# Mutations at the interface of a nanobody and an Rrf2 family protein

A surface that mixes acidic, basic and hydrophobic side chains poses an awkward problem: a binder must cover the nonpolar parts without stranding the neighboring charges away from water. The largely helical site considered here, on an Rrf2 family protein from Clostridia, was such a surface, and the binder was a 115-residue nanobody.

Target sequence: MQLNVTTDYAIRTVLYLGQCKKLASATEISNEMKIPRGYLEKVLSKLKKAEYISSDLGVRGGYRLNMTLEEITLGDVIRLMENATKINRCLEEDMFCNRKAVDYCAVRRYYEKVQKKLENHFFTISLKEILELEGDRRCEG

Starting nanobody sequence: QLQLVESGGGLVQAGGSMRLSCAASRNTAGLTVGWHRQAPGKQRELVAKIYKDAPHYADSVKGRFTISRDNTKNTVYLQMNSLKVEDTAVYYCAAVDFDAAEMYWGQGTQVTVSS

Modelled complex:
């Protein structure tokens, strides 16, 4: 599984907004997190529609997080931004297998176990916990 | 389109237990469903949420609250044990539909914990 670049940009956006605890313009987010503006607009639209962020009007307008980094899991952002999150094609809801082996394939049963573990990790770990593992705060400076 | 209806709130003595229910108008597979609360004069905060079998809890409720779901009834439960006065709030059910990129809210249920 390889995450789309927009998922990476969404994670950067949420982390930036959560660490800064202030309004940030799209230009500021684009510059600070090195996100191309066209991708950022798509990211902001999805995050806003799902109510993870809000926008404010005016000269000092911008975006802010509606919740804390403790309240947002890595899985939340991945699932919002990705069309498919299965590690192998045969785990999709249509259960496609050109061998017609879905019911008895030992490898598929093992993939299901791995997929469940992956989802449990993603939807249990918050973005705050990730920052605590990796360290740095960037907003102030 | 998703409707969420909370039930089970009320008055409870500190140290007691209470279970909240959130009934969804349709299947919640593929959704994150959870509980937020808002105490008087405070901002609304996450209490717990669940995606499939993966729960996530606020630090303030870990070990005391348990979120679970019954897919056959389209219902998510919040079991609240060892209740404290500071747990007093309106509790809202909320769901994120990741495919639609939309969030849905219930109308809330009052939980009051008396000392």
């Amino acid at each position: 599984m390889q995450l789309n670049v927009t998922t990476d940009y969404a994670i950067r956006t949420v982390l930036y907004l959560g660490q800064c605890k202030k309004l940030a313009s799209a230009t500021e987010i684009s510059n600070e997190m090195k996100i191309p503006r066209g991708y950022l607009e798509k990211v902001l639209s999805k995050l806003k529609k799902a109510e993870y962020i809000s926008s404010d009007l005016g000269v000092r307008g911008g975006y802010r997080l509606n919740m804390t980094l403790e309240e947002i899991t890595l899985g939340d952002v991945i699932r919002l931004m990705e069309n498919a999150t299965k590690i192998n094609r045969c785990l999709e809801e249509d259960m496609f297998c050109n061998r017609k082996a879905v019911d008895y394939c030992a490898v598929r049963r093992y993939y299901e176990k791995v997929q469940k573990k992956l989802e449990n990790h993603f939807f249990t770990i918050s973005l705050k916990e990730i920052l605590e593992l990796e360290g740095d705060r960037r907003c102030e400076g | 389109q998703l409707q969420l209806v909370e039930s089970g709130g009320g008055l409870v003595q500190a140290g007691g237990s209470m279970r909240l229910s959130c009934a969804a108008s349709r299947n919640t597979a593929g959704l994150t469903v959870g509980w937020h609360r808002q105490a008087p004069g405070k901002q609304r905060e996450l209490v717990a949420k669940i995606y499939k079998d993966a729960p996530h809890y606020a630090d303030s409720v870990k070990g005391r609250f348990t979120i679970s779901r019954d897919n056959t009834k389209n219902t998510v439960y919040l079991q609240m044990n060892s209740l404290k006065v500071e747990d007093t709030a309106v509790y809202y059910c909320a769901a994120v539909d990741f495919d639609a990129a939309e969030m849905y809210w219930g109308q809330g249920t009052q939980v009051t914990v008396s000392s």

All structures and binding outcomes here were predicted by computer, not measured. Residues were numbered sequentially along each chain, not by an antibody convention. Each variant was made from the running best, initially the starting nanobody, and compared with it.

Variant 1. T32S removed a methyl group from a CDR1 threonine that only grazed target D76 and F123. Our calculations indicated that the mutation strongly disfavored complex formation. No reliable binding pose emerged, and such light contacts did not explain so large an effect.

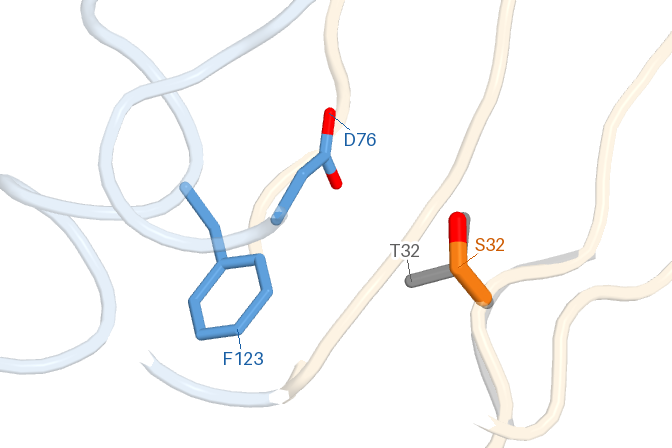
T32S overlaid on the earlier pose near target D76 and F123, with the old side chain gray, the new one orange and target residues blue. Dashes in these pictures mark polar contacts in a single prediction; only those that persist from model to model count as bonds in the text.

Variant 2. F98I and A101G changed CDR3 together. Binder F98 had rested against target D76, R79, L80 and F123, while A101 had packed against target K49 and shared a backbone hydrogen bond with target A50. With both mutations, the complex was predicted to form far less readily. The nanobody could not be placed with confidence. Losing the broad aromatic face or loosening the loop with glycine could each have been responsible.

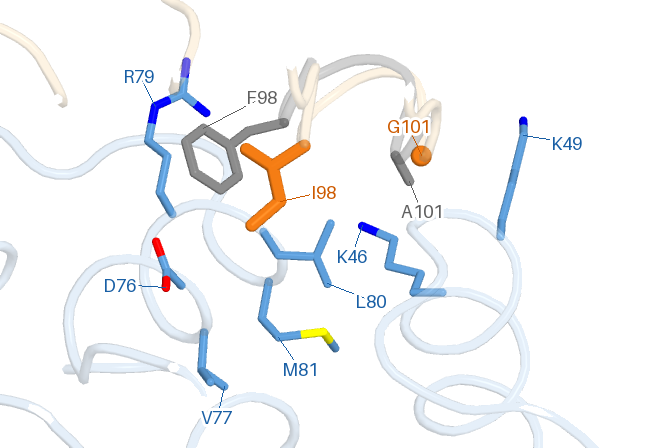
F98I and A101G overlaid on the earlier pose, with target residues including K49, D76, R79 and L80.

Variant 3. A58K put a lysine in CDR2, where alanine had just brushed target E70. The predicted consequence was strengthened binding, and this variant became the running best. The lysine also only brushed E70, so no new contact at this position explained the gain. Longer-range attraction to the acidic side chain was one possibility.

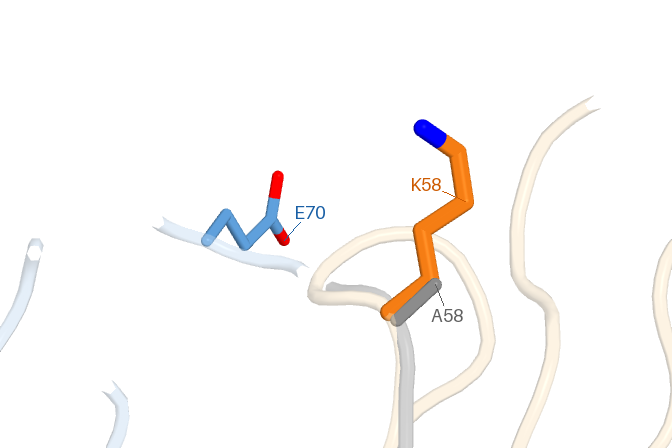
A58K beside target E70.

Variant 4. Y51R and A54G altered two CDR2 residues that lay against target F123. Binder Y51 had also hydrogen-bonded to target R79, and A54 had touched target N120. Calculations indicated that the pair greatly disfavored complex formation. No dependable pose was found. Either mutation might have spoiled the nonpolar cover over F123, but their effects could not be separated here.

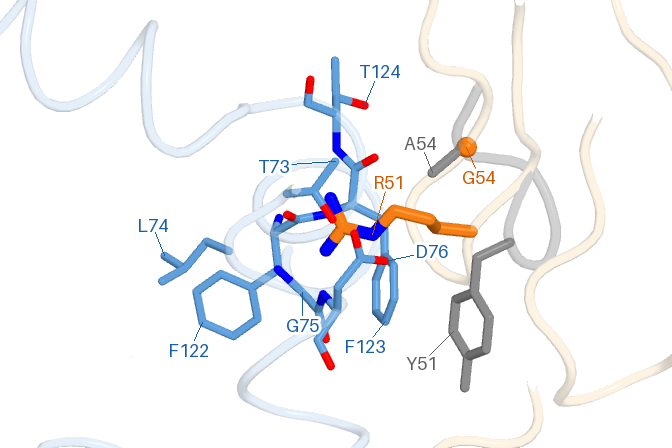
Y51R and A54G overlaid on the earlier pose, with target residues including T73, D76 and F123.

Variant 5. H56Q replaced a CDR2 histidine that had packed against target T73 and hydrogen-bonded to the target backbone at E70 and T124. With glutamine there, the complex was expected to form much less readily. Its geometry became uncertain. Glutamine can also make hydrogen bonds, which suggested that the ring's shape and rigidity mattered beyond its polarity.

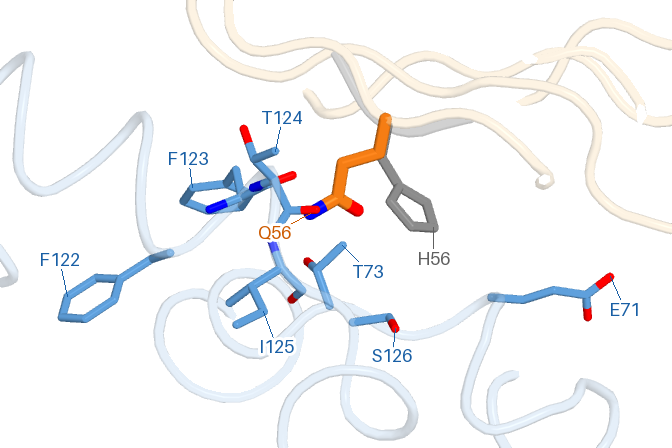
H56Q overlaid on the earlier pose, with target residues including T73, T124 and S126.

Variant 6. M103Y exchanged a flexible CDR3 methionine, which had leaned on target E51, for an aromatic residue. The modelled consequence was greatly weakened binding. Tyrosine still lay against E51, but binder W105 lost its hydrogen bond to that residue, and binder E102 lost its packing and salt bridge with target K49. The stiff ring probably displaced its neighbors.

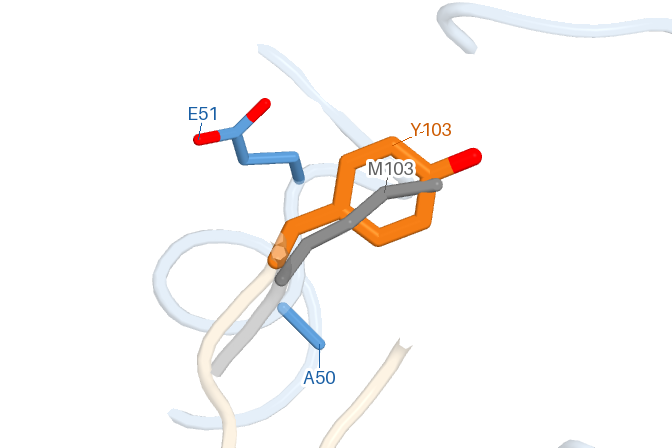
M103Y beside target A50 and E51.

Variant 7. G30D changed a CDR1 glycine that had scarcely reached target R79, and M103R replaced the methionine lying against target E51. Our calculations indicated that the pair favored complex formation, and both joined A58K in the running best. Binder D30 formed a salt bridge with R79, although it also sat near the like charge of target E93. Binder R103 kept the E51 packing and added a hydrogen bond to the backbone of target A50. Either new interaction, or both, could have supplied the gain.

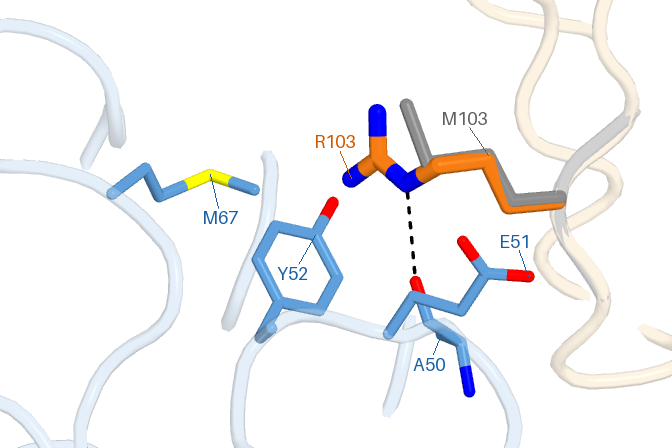
M103R with target A50, E51, Y52 and M67.

Variant 8. F98Y added a hydroxyl to the CDR3 ring seated against target D76, R79, L80 and F123. With this mutation, the complex was predicted to form more readily, and it was carried into the running best. Tyrosine retained that packing and hydrogen-bonded to D76. The likely benefit was a polar partner for the carboxylate at no cost in aromatic surface.

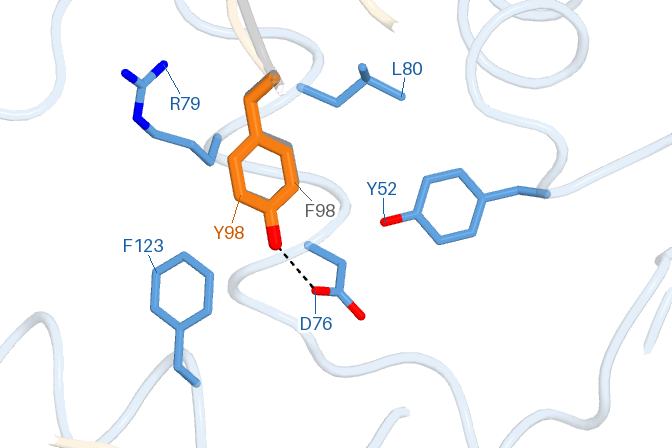
F98Y with target Y52, D76, R79, L80 and F123.

Variant 9. D99N neutralized a CDR3 aspartate that had formed a salt bridge with target R79. The computed consequence was roughly preserved binding, and the running best kept D99. Asparagine hydrogen-bonded to R79, while binder D53 gained packing against target K116. A charge at position 99 seemed dispensable, perhaps because binder D30 already paired with the same arginine.

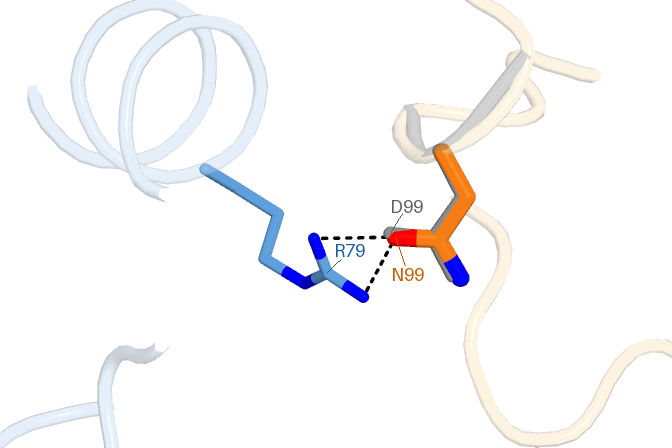
D99N beside target R79.

Variant 10. A101M lengthened the CDR3 alanine that had touched target K49 and bonded, backbone to backbone, with target A50. Calculations indicated that it strongly disfavored complex formation. There was no trustworthy pose to inspect. Methionine may have disturbed the close approach of the two backbones, though this did not establish that size alone was the cause.

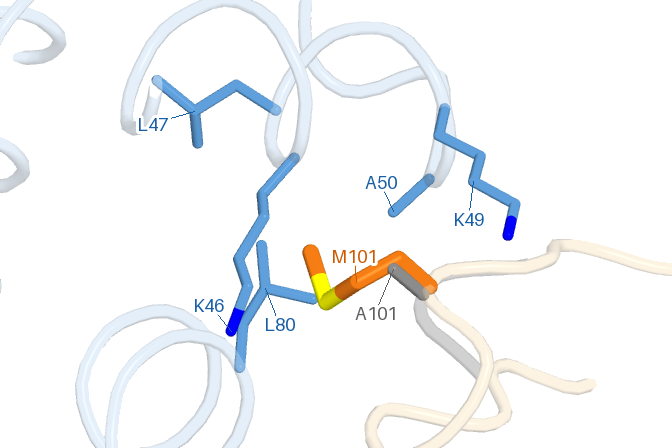
A101M overlaid on the earlier pose, with target residues including K46, K49, A50 and L80.

Variant 11. R103L substituted leucine for the CDR3 arginine that had packed against target E51 and hydrogen-bonded to the backbone of target A50. After this change, the complex was expected to form less readily. Leucine kept the packing but could not make the hydrogen bond. As with tyrosine here, binder E102 lost its salt bridge to target K49, and binder W105 its hydrogen bond to E51. A long, flexible chain, as in methionine or arginine, apparently suited these neighbors better.

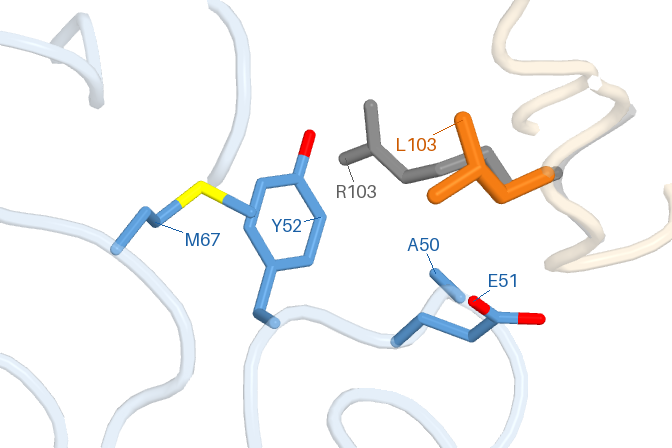
R103L with target A50, E51, Y52 and M67.

Variant 12. T32S was made again, now in a running best carrying four mutations, where the CDR1 threonine still only skimmed target D76 and F123. The predicted consequence was severely weakened binding. Again no convincing pose emerged. The repeat suggested a role within the nanobody, where threonine's branched side chain may have helped to shape the binding loops.

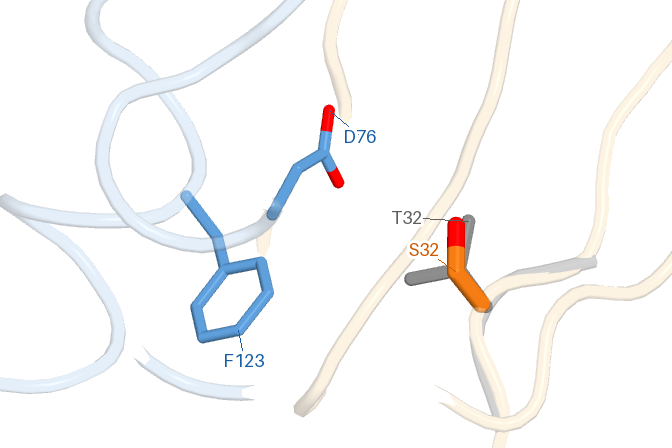
T32S overlaid on the earlier pose beside target D76 and F123.

Variant 13. Y51R was made alone, at a point when this CDR2 tyrosine packed against target F123 but no longer hydrogen-bonded to target R79. Our calculations indicated that it heavily disfavored complex formation. The pose was unreliable even without A54G. Arginine probably fitted poorly because it brought a positive charge to a nonpolar contact close to R79.

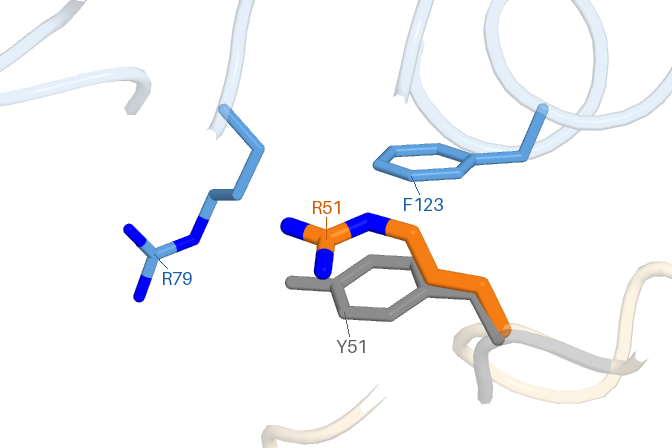
Y51R overlaid on the earlier pose beside target R79 and F123.

Variant 14. K49H and D53W replaced two charged CDR2 residues. Binder K49 had formed a salt bridge with target D76 and a hydrogen bond to the backbone of target E71, while binder D53 had paired with target K116. With both replaced, the complex was predicted to form far less readily. Histidine made only glancing contact with target E71, T73 and D76, as did tryptophan with target N120. The lost polar interactions were the likely cause, though neither mutation was tested alone.

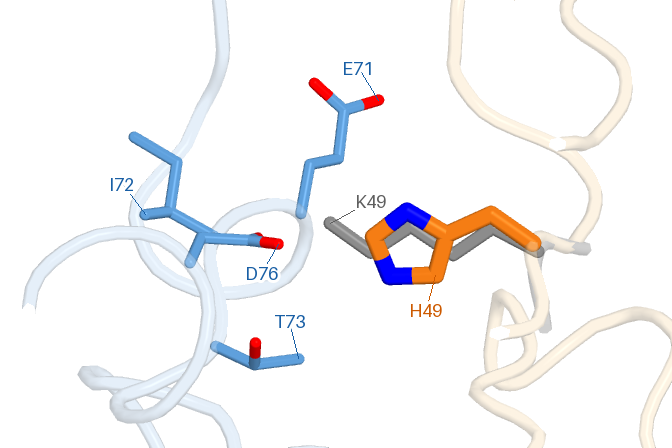
Binder K49H with target E71, I72, T73 and D76.

Variant 15. Y51W enlarged the CDR2 ring lying on target F123, and A101Y replaced the CDR3 alanine that had contacted target K49 and the backbone of target A50. The modelled consequence was weakened binding. Tryptophan still covered F123, and tyrosine lay against target K46, K49 and L80, so a large residue could be accommodated at position 101. However, the backbone hydrogen bond to A50 disappeared, as did the packing of binder E102 against target K49. These losses may have outweighed the added surface, although tryptophan could also have contributed.

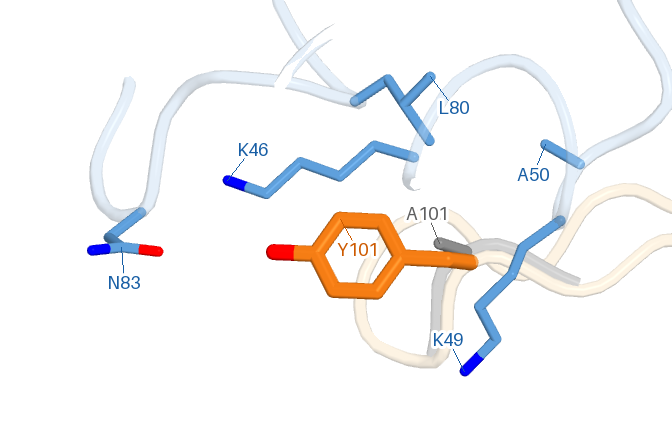
A101Y with target K46, K49, A50, L80 and N83.

Variant 16. Y51A cut the CDR2 tyrosine resting on target F123 back to a methyl group. Calculations indicated that this disfavored complex formation. Alanine still touched F123, but binder Y98 no longer did, and the salt bridges from binder D30 to target R79 and from binder K52 to target E119 were lost. The ring therefore seemed to help seat the wider interface, although removing it was less costly than substituting arginine.

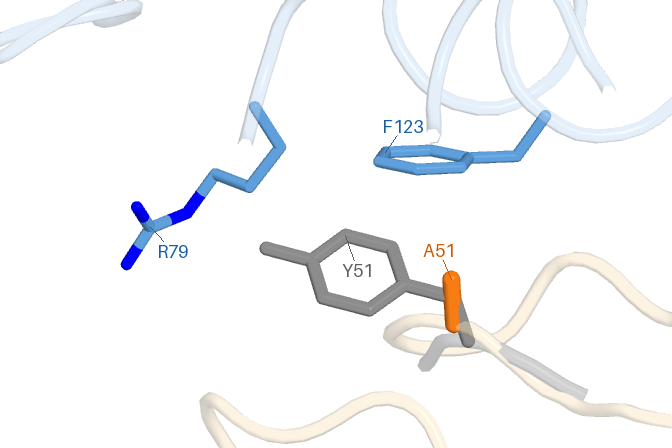
Y51A beside target R79 and F123.

The best design overall was variant 8, which carried G30D, A58K, F98Y and M103R and was predicted to bind far better than the starting nanobody.

Final nanobody sequence: QLQLVESGGGLVQAGGSMRLSCAASRNTADLTVGWHRQAPGKQRELVAKIYKDAPHYKDSVKGRFTISRDNTKNTVYLQMNSLKVEDTAVYYCAAVDYDAAERYWGQGTQVTVSS

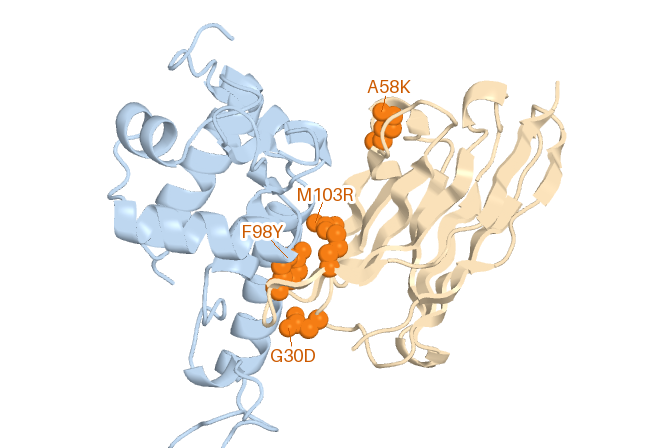
The whole final complex, with the target pale blue, the binder pale orange and side chains that differ from the start as orange spheres.

Taken together, the predictions favored aromatic residues at binder positions 51 and 98 over target F123, with tyrosine at 98 also hydrogen-bonding to target D76. Around them, the preferred design matched charges: binder K49 with target D76, binder D53 with target K116, binder K52 with target E119, and binder D30 and D99 with target R79. A neutral amide served about as well at 99, and lysine was preferred to alanine at 58, near target E70.

Along target K49 to E51, the predictions favored alanine at binder position 101 and arginine at 103, which preserved hydrogen bonds to the target backbone and the contacts of binder E102 and W105. They argued against methionine at 101, tyrosine or leucine at 103, and arginine or alanine at 51. They also favored keeping binder T32 and H56, where even conservative replacements carried a large cost in predicted binding.